# A minibinder against ribulose-phosphate 3-epimerase

The target is ribulose-phosphate 3-epimerase from Spiroplasma, an enzyme of the pentose phosphate pathway; the sequence used here may be only one domain of it. The site takes in several β-strands, with the helices and loops on either side, and mixes hydrophobic and polar side chains.

Target sequence: MNKKFLLTPSIYCADTTNFYTEIKKLQTIGINWIHFDVMDGVFVQNYGLGPKQLNDIKKHYPNLTIDVHIMGINLFNKLPLFVQADYITFHWASVKDYQEANELITIIKQQHCKVGIALDLLNDIFEISDLLPRIDLITIMAIKPGFVGQSFEPIVWQKIKKIKILKQ

The binder has 75 residues, with a helix followed by three strands, and it starts without a reliably predicted position on the target.

Starting sequence: MKKKEFLEFLDEAEEEMKELIEVLGINIDKVLFNIAVEDDDGLIQIQIMMEKDEDGEYEFSALADPELIEDDDEN

Folding the sequences together gives this model.
Amino acid sequence: MNKKFLLTPSIYCADTTNFYTEIKKLQTIGINWIHFDVMDGVFVQNYGLGPKQLNDIKKHYPNLTIDVHIMGINLFNKLPLFVQADYITFHWASVKDYQEANELITIIKQQHCKVGIALDLLNDIFEISDLLPRIDLITIMAIKPGFVGQSFEPIVWQKIKKIKILKQ
Amino acid sequence: MKKKEFLEFLDEAEEEMKELIEVLGINIDKVLFNIAVEDDDGLIQIQIMMEKDEDGEYEFSALADPELIEDDDEN
């Protein structure tokens, strides 16, 4: 049976003083996609990585796939800082309504990035059903963003199933 | 994807995540990983956490007993 998944490790969990070596180790074992967590201290009570780190990583590893996960507000001001990403993912919970989400999607596509939307435990996939044709990635949070010690909800399987139903 | 197939995929991903933690020399209590599942219609990513237990072994911190996961697919 062929493997139908890939691991996209969060580089935030590596030794942040030594990304060069940490990423080289990943590539040596065949990992060419990393998850890049941006946390602004407002949407979640933590701080993540920033645009300088993204740009430095891409300078050293231009062929590495990087999906930038923005856990933050004021997204219109943040998006231009992450143009070197392959994917830019924003949280449904961080936008006002469908109109704002559609504007963000348009901007991300204009930056030549693929679009992701993240759903936390409280979101229902049906809230974004009309946006699904415009996005390239759906991120399902098994825990609350930026929180530690949360229980994994068995509902994750149900969310995956609902996504497949909607995409038919 | 059926419940059994999903659980098998999680078992495989867990072993790979443990190998990555060892290779990278990660020794923090909680580690965030993402599993991207490719299917016919696109890419679905699951962000999950592994947490170090009392014996120093990493386990899914959010994963309940697999027997308690509802099987809503009947063939």

All the structures and outcomes here are computed predictions, and none has been tested at the bench. Each design is made from the best one so far, the baseline, and mutations are always in the binder.

## Design 1: Leu10Val, Gln47Val, Met49Asp

Leu10 lies in the helix, and Gln47 and Met49 in the second strand; none has contacts we can trust. If you make these three mutations, predicted binding goes down. The variant has no dependable placement either, so there is no structural explanation to offer.

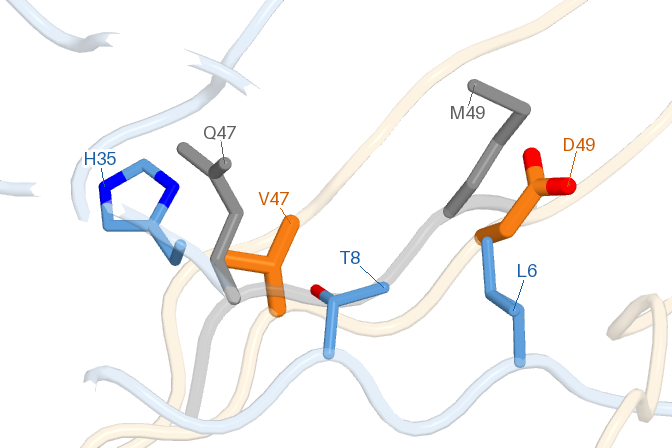
Gln47Val and Met49Asp near target Leu6, Thr8 and His35, with the old binder laid onto the new pose, old side chains in gray, new ones in orange and target residues in blue. Each close-up shows one of several predicted models, with close polar atoms joined by dashes; the text counts only contacts that most of the models share.

## Design 2: Asn34Ser, Ala62Gln

Asn34 is in the first strand and Ala62 in a loop, again without assignable partners. Put simply, the pair is predicted to make the binder stick less tightly. Its position remains uncertain, and the starting sequence stays the baseline.

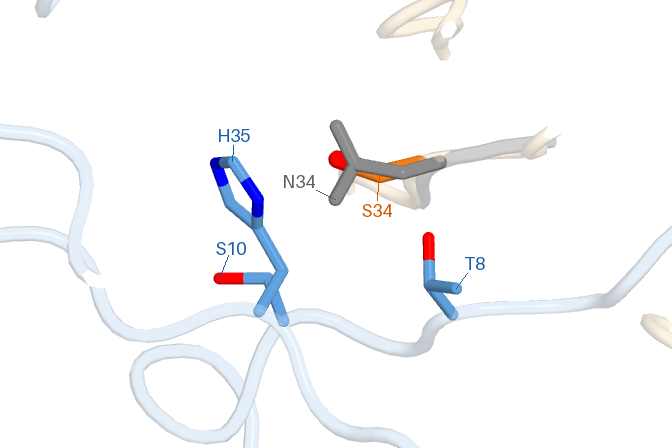
Asn34Ser with target Thr8, Ser10 and His35.

## Design 3: Glu16Lys, Ile28Asp, Ile35Leu

These mutations fall in the helix, a loop and the first strand, respectively, where the old residues have no defined contacts. For this variant, predicted affinity rises relative to the baseline.

The binder now takes up a definite position. Lys16 lies against target Leu7 and Ile29 and hydrogen-bonds to the Ile29 backbone, Leu35 meets target Phe5, and Asp28 has no consistent partner. Lysine plausibly suits its spot because its long stem can cover hydrophobic groups while its amine donates a hydrogen bond, but no single mutation can be credited. All three are carried forward.

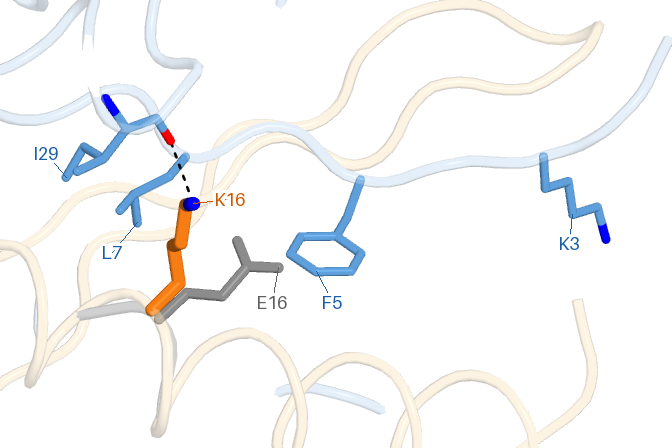
Glu16Lys with target Lys3, Phe5, Leu7 and Ile29.

## Design 4: Glu19Tyr, Glu38Gln, Gln47Glu

In the baseline, helical Glu19 rests on target Ile29, and Glu38 in the first strand pairs backbones with target Lys4. Gln47 pairs with target Ile140, touches Met141 and Ala142, and hydrogen-bonds to the Ala142 backbone. This set of mutations underperforms the baseline in the predictions.

Tyr19 and Gln38 keep the old contacts, but Glu47 brings a negative charge close to target Asp37. Repulsion is a likely cost, though binder Lys16 also loses its hydrogen bond.

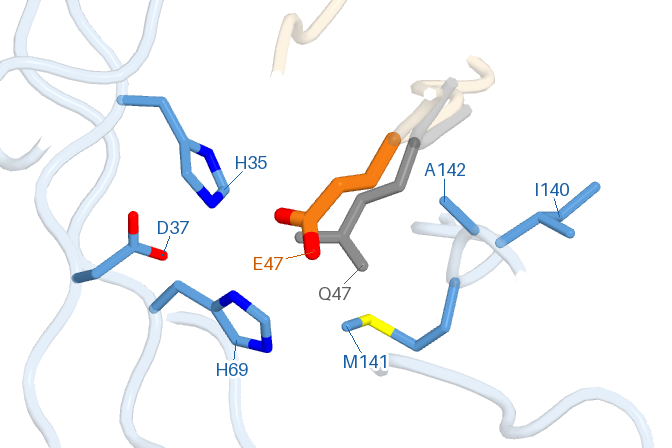
Gln47Glu with target His35, Asp37, His69 and Ile140 through Ala142.

## Design 5: Ala36Gln, Phe60Thr, Ala64Phe

Ala36, in the first strand, pairs backbones with target Leu6. Phe60 in the third strand grazes target Val148 and Gly149, and loop residue Ala64 brushes target Phe147, Ser151 and Ile155. Together the mutations greatly weaken predicted binding.

The binder no longer settles convincingly on the target. Glutamine may crowd the strand pairing at position 36, but either of the other changes could be responsible.

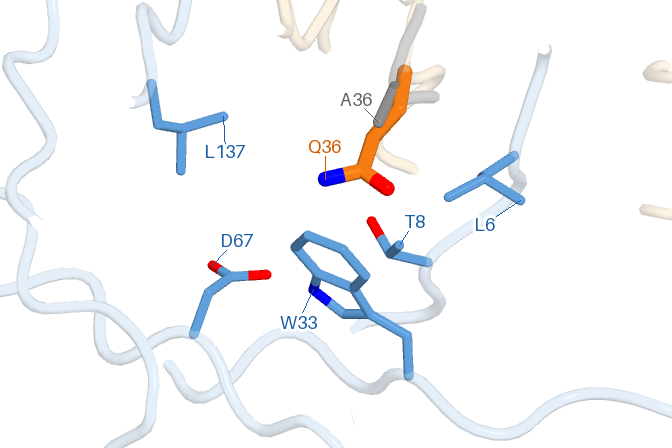
Ala36Gln with target Leu6, Thr8, Trp33, Asp67 and Leu137.

## Design 6: Ile46Lys, Gln47Arg

On the second strand, Ile46 sits against target Val156 and Ile160, while Gln47 runs along target Ile140 through Ala142. The double mutation sharply weakens modelled binding to the target.

No reliable pose survives. Putting a lysine charge into a hydrophobic contact is probably expensive, although the arginine's share cannot be separated out.

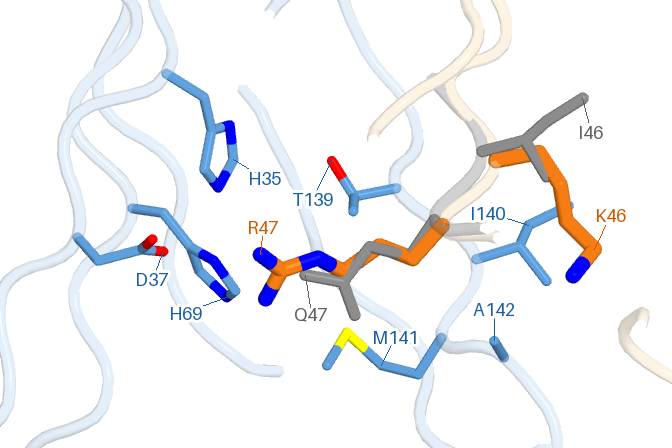
Gln47Arg and Ile46Lys with target His35, Asp37, His69 and Thr139 through Ala142.

## Design 7: Ala62Leu

Loop residue Ala62 nestles against target Ile143 and Phe152 and makes a main-chain hydrogen bond with Phe147. If you put leucine here, predicted binding goes down.

Leu62 retains only the Phe152 contact. The branched side chain seems not to fit where the methyl group did, so a more hydrophobic residue ends up touching less.

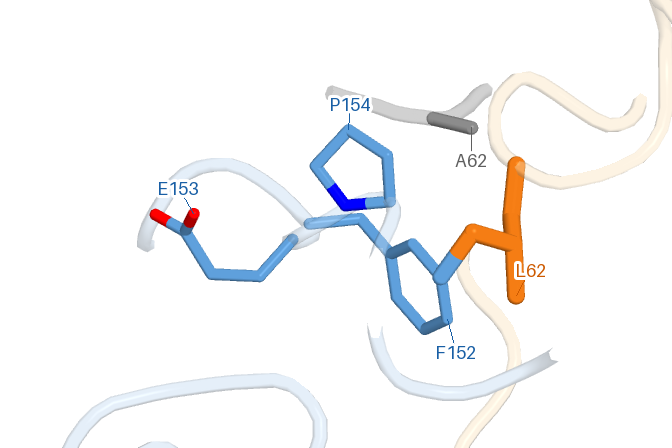
Ala62Leu with target Phe152, Glu153 and Pro154, the old binder laid onto the new pose.

## Design 8: Leu10Phe, Val23Asp, Glu70Trp

In the helix, Leu10 contacts target Phe152 and Glu153, and Val23 contacts target Lys25 and Ile29. Glu70, in a loop, only skims target Trp157. In short, these mutations are expected to loosen the binder's hold.

The placement becomes uncertain. Aspartate would cover Ile29 poorly, and phenylalanine may be too large at position 10, but the effects are entangled.

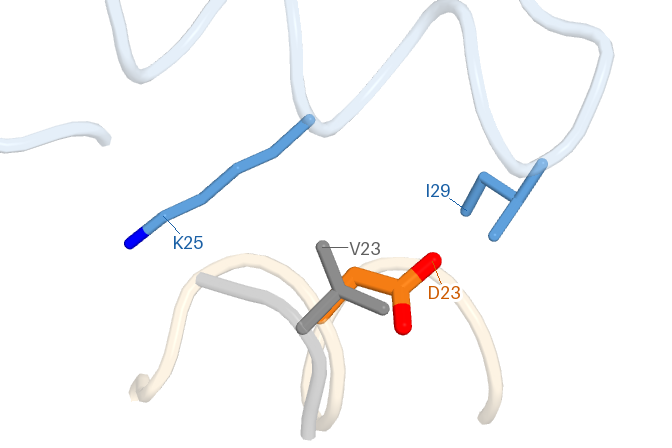
Val23Asp with target Lys25 and Ile29, the variant laid onto the earlier design's pose.

## Design 9: Asp39Glu, Ala62Gln

Asp39, in the first strand, touches target Lys3 and forms a salt bridge with target Lys164; Ala62 still sits by target Ile143, Phe147 and Phe152. For this variant, computed affinity rises above the baseline's.

Glu39 makes its salt bridge with target Lys3 instead. Gln62 lies against target Gln150 and hydrogen-bonds to its backbone, and binder Leu43 gains a main-chain bond to target Asp136. An amide may offer this target loop something leucine cannot. However, Ala62Gln was also part of the losing design 2, so any benefit may depend on context. Both mutations join the baseline.

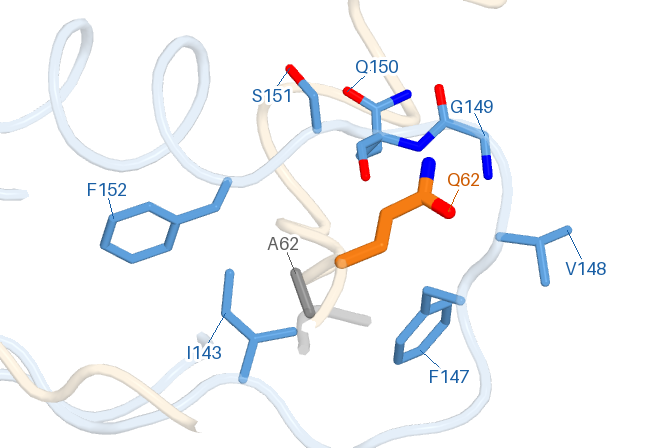
Ala62Gln with target Ile143 and Phe147 through Phe152.

## Design 10: Gln47Val

Gln47 now pairs with target Ile140, touches Met141 and hydrogen-bonds to the Ala142 backbone. Replacing it with valine improves predicted binding.

Val47 keeps the Met141 contact and makes main-chain bonds with both Ile140 and Ala142. Elsewhere, binder Met1 reaches target Ile160, and binder Asn34 bonds to the backbone of target Thr8. Valine favors an extended conformation and probably tidies the strand pairing without adding charge. In design 1, the accompanying mutations or the unsettled pose may have masked that advantage. Val47 is kept.

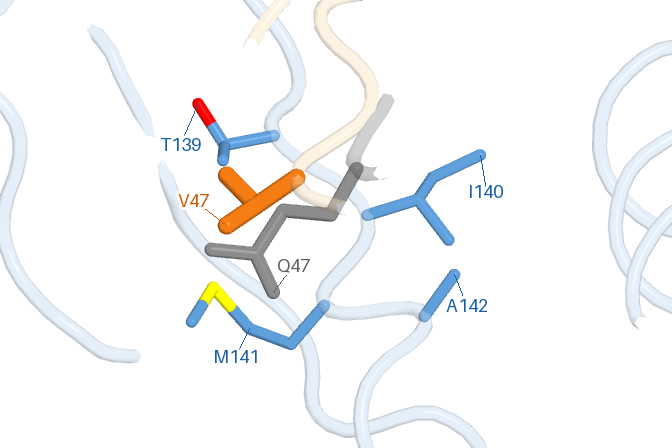
Gln47Val with target Thr139, Ile140, Met141 and Ala142.

## Design 11: Phe9Leu

Phe9, in the helix, leans on target Phe5. Phe9Leu strengthens modelled binding to the target.

Leu9 touches target Lys4 as well as Phe5, suggesting that the smaller side chain fits this surface better. The gain comes even though binder Asn34 loses its new hydrogen bond and its contact with target His35. This becomes the baseline.

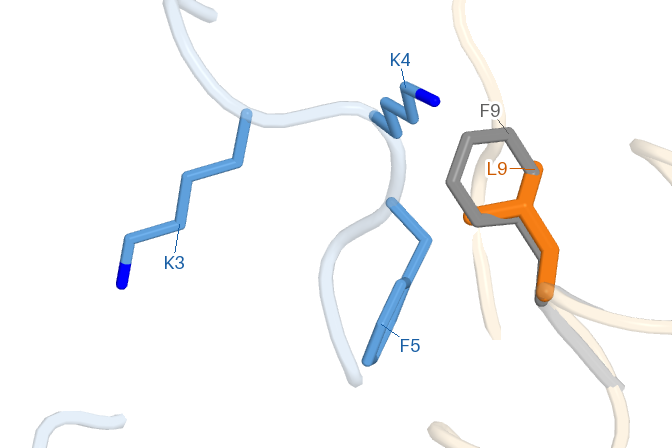
Phe9Leu with target Lys3, Lys4 and Phe5.

## Design 12: Ile48Phe

Ile48, in the second strand, presses against target Phe152. If you swap in phenylalanine, predicted binding drops.

The ring still meets Phe152, but binder Phe6 and Leu7 lose contact with target Val156 and Glu153, respectively, and binder Asp41 loses its salt bridge to target Lys167. The extra bulk may shift the binder at a cost that the contacts gained elsewhere do not repay.

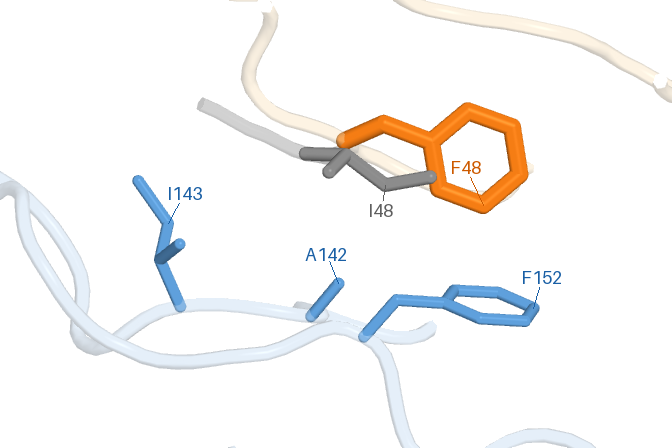
Ile48Phe with target Ala142, Ile143 and Phe152.

## Design 13: Asp11Lys, Asp65Asn

Helical Asp11 has no regular partner on the target, and loop residue Asp65 only just reaches target Gly149. Put simply, the mutated binder is predicted to stick less tightly.

Neither new residue holds a contact. Binder Leu9 slips off target Lys4 while binder Asn34 regains target His35, but the contacts do not clearly explain the result.

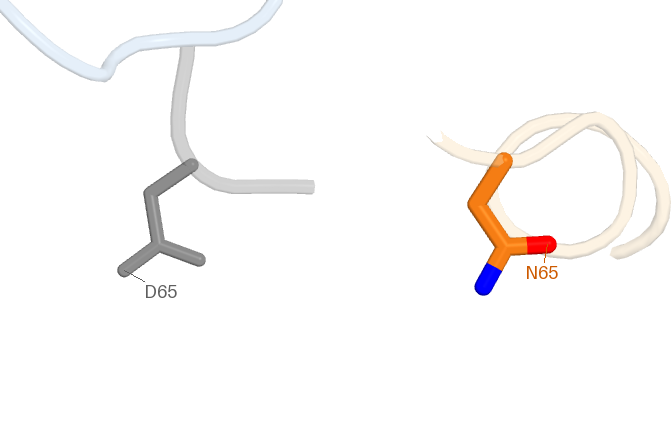
Asp65Asn, the old binder laid onto the new pose, with no target residue close enough to draw.

## Design 14: Ala36Val, Gln45Ala

Ala36 pairs with target Leu6. Gln45, in the second strand, pairs backbones with target Ile138 and Ile140 and hydrogen-bonds to target Thr8, His35, Asp67 and Thr139. In the predictions, this combination falls far short of the baseline.

Both positions keep their backbone pairing, and Val36 adds contacts with target Thr8 and Trp33. Ala45 cannot sustain the polar network, however, and binder Lys16 loses its contact with target Leu7 and its bond to Ile29. The missing glutamine is the leading suspect, although valine may contribute.

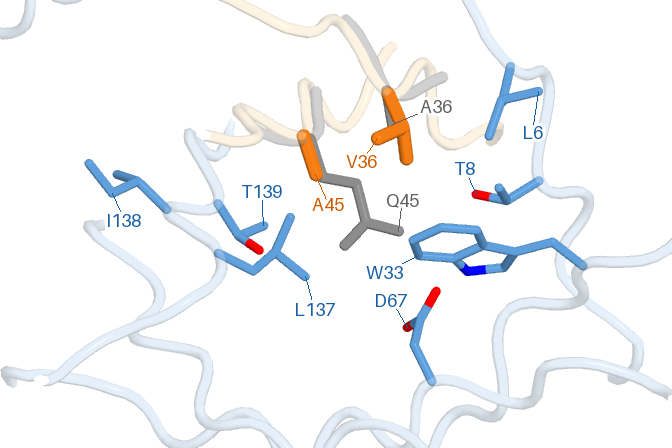
Gln45Ala and Ala36Val with target Leu6, Thr8, Trp33, Asp67 and Leu137 through Thr139.

## Design 15: Gln45Ala

Here only Gln45 changes, the residue that links target Thr8, His35, Asp67 and Thr139. Gln45Ala by itself severely weakens predicted binding.

The backbone bonds and the packing against Thr139 remain, while the side-chain hydrogen bonds vanish. A large loss therefore does not require Val36. The amide, both donor and acceptor, probably satisfies polar groups that alanine leaves covered but unpartnered.

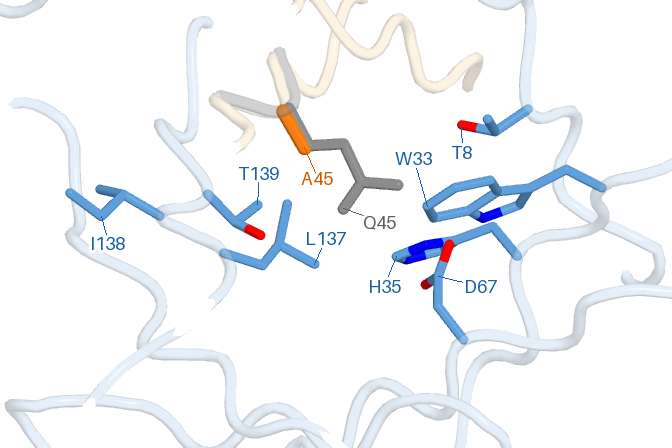
Gln45Ala with target Thr8, Trp33, His35, Asp67 and Leu137 through Thr139.

## Design 16: Val37Ile

Val37, in the first strand, makes only glancing contact with target Lys4. Val37Ile leaves predicted binding essentially unchanged.

Isoleucine touches Lys4 just as lightly, so the extra carbon apparently finds little to do. The baseline keeps valine.

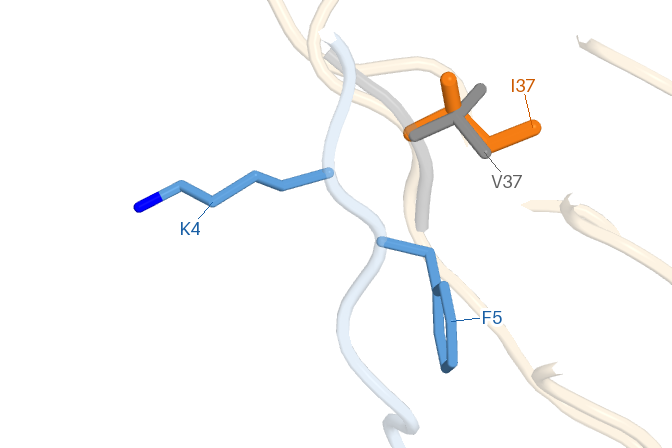
Val37Ile with target Lys4 and Phe5.

## The resulting binder

Design 11 is the best overall, with a confidently modelled interface and far better predicted binding than the start. It carries Phe9Leu, Glu16Lys, Ile28Asp, Ile35Leu, Asp39Glu, Gln47Val and Ala62Gln.

Final sequence: MKKKEFLELLDEAEEKMKELIEVLGINDDKVLFNLAVEEDDGLIQIVIMMEKDEDGEYEFSQLADPELIEDDDEN

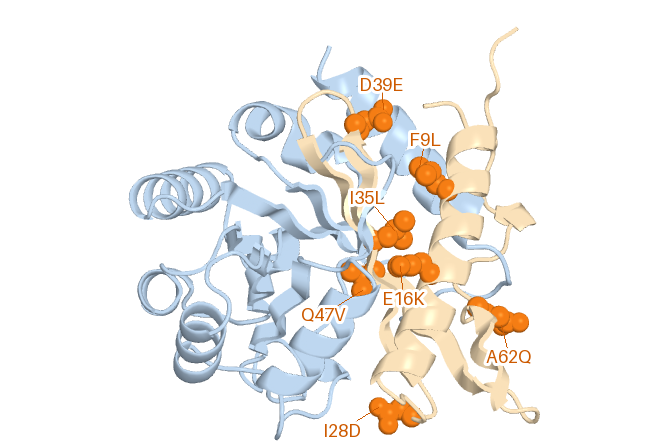
The whole final complex, with the target pale blue, the binder pale orange and the side chains that differ from the start as orange spheres.

## What this target wants from a binder

The predictions favor a binder that pairs strands with the target. Binder residues 34 and 36 bond to the backbone of target Thr8 and Leu6, and binder residues 43, 45 and 47 follow target Asp136 through Ala142. The clearest side-chain preferences are glutamine at 45, serving the polar cluster around target His35 and Asp67, and an uncharged, strand-forming valine at 47.

Around this core, the models favor moderately sized hydrophobic residues: Ile46 against target Val156, Leu10 and Ile48 against target Phe152, and Leu9 against target Phe5. The helix also covers target Ile29 with Lys16, Glu19 and Val23. Lys16, Glu39 and Gln62 add polar contacts, though each arrived with other mutations.

The predictions argue most directly against trimming Gln45, placing phenylalanine at 48 or putting leucine at 62. Less certainly, since the evidence comes from combined mutations, they discourage charge at binder positions 23, 46 and 47 and a larger side chain at 36.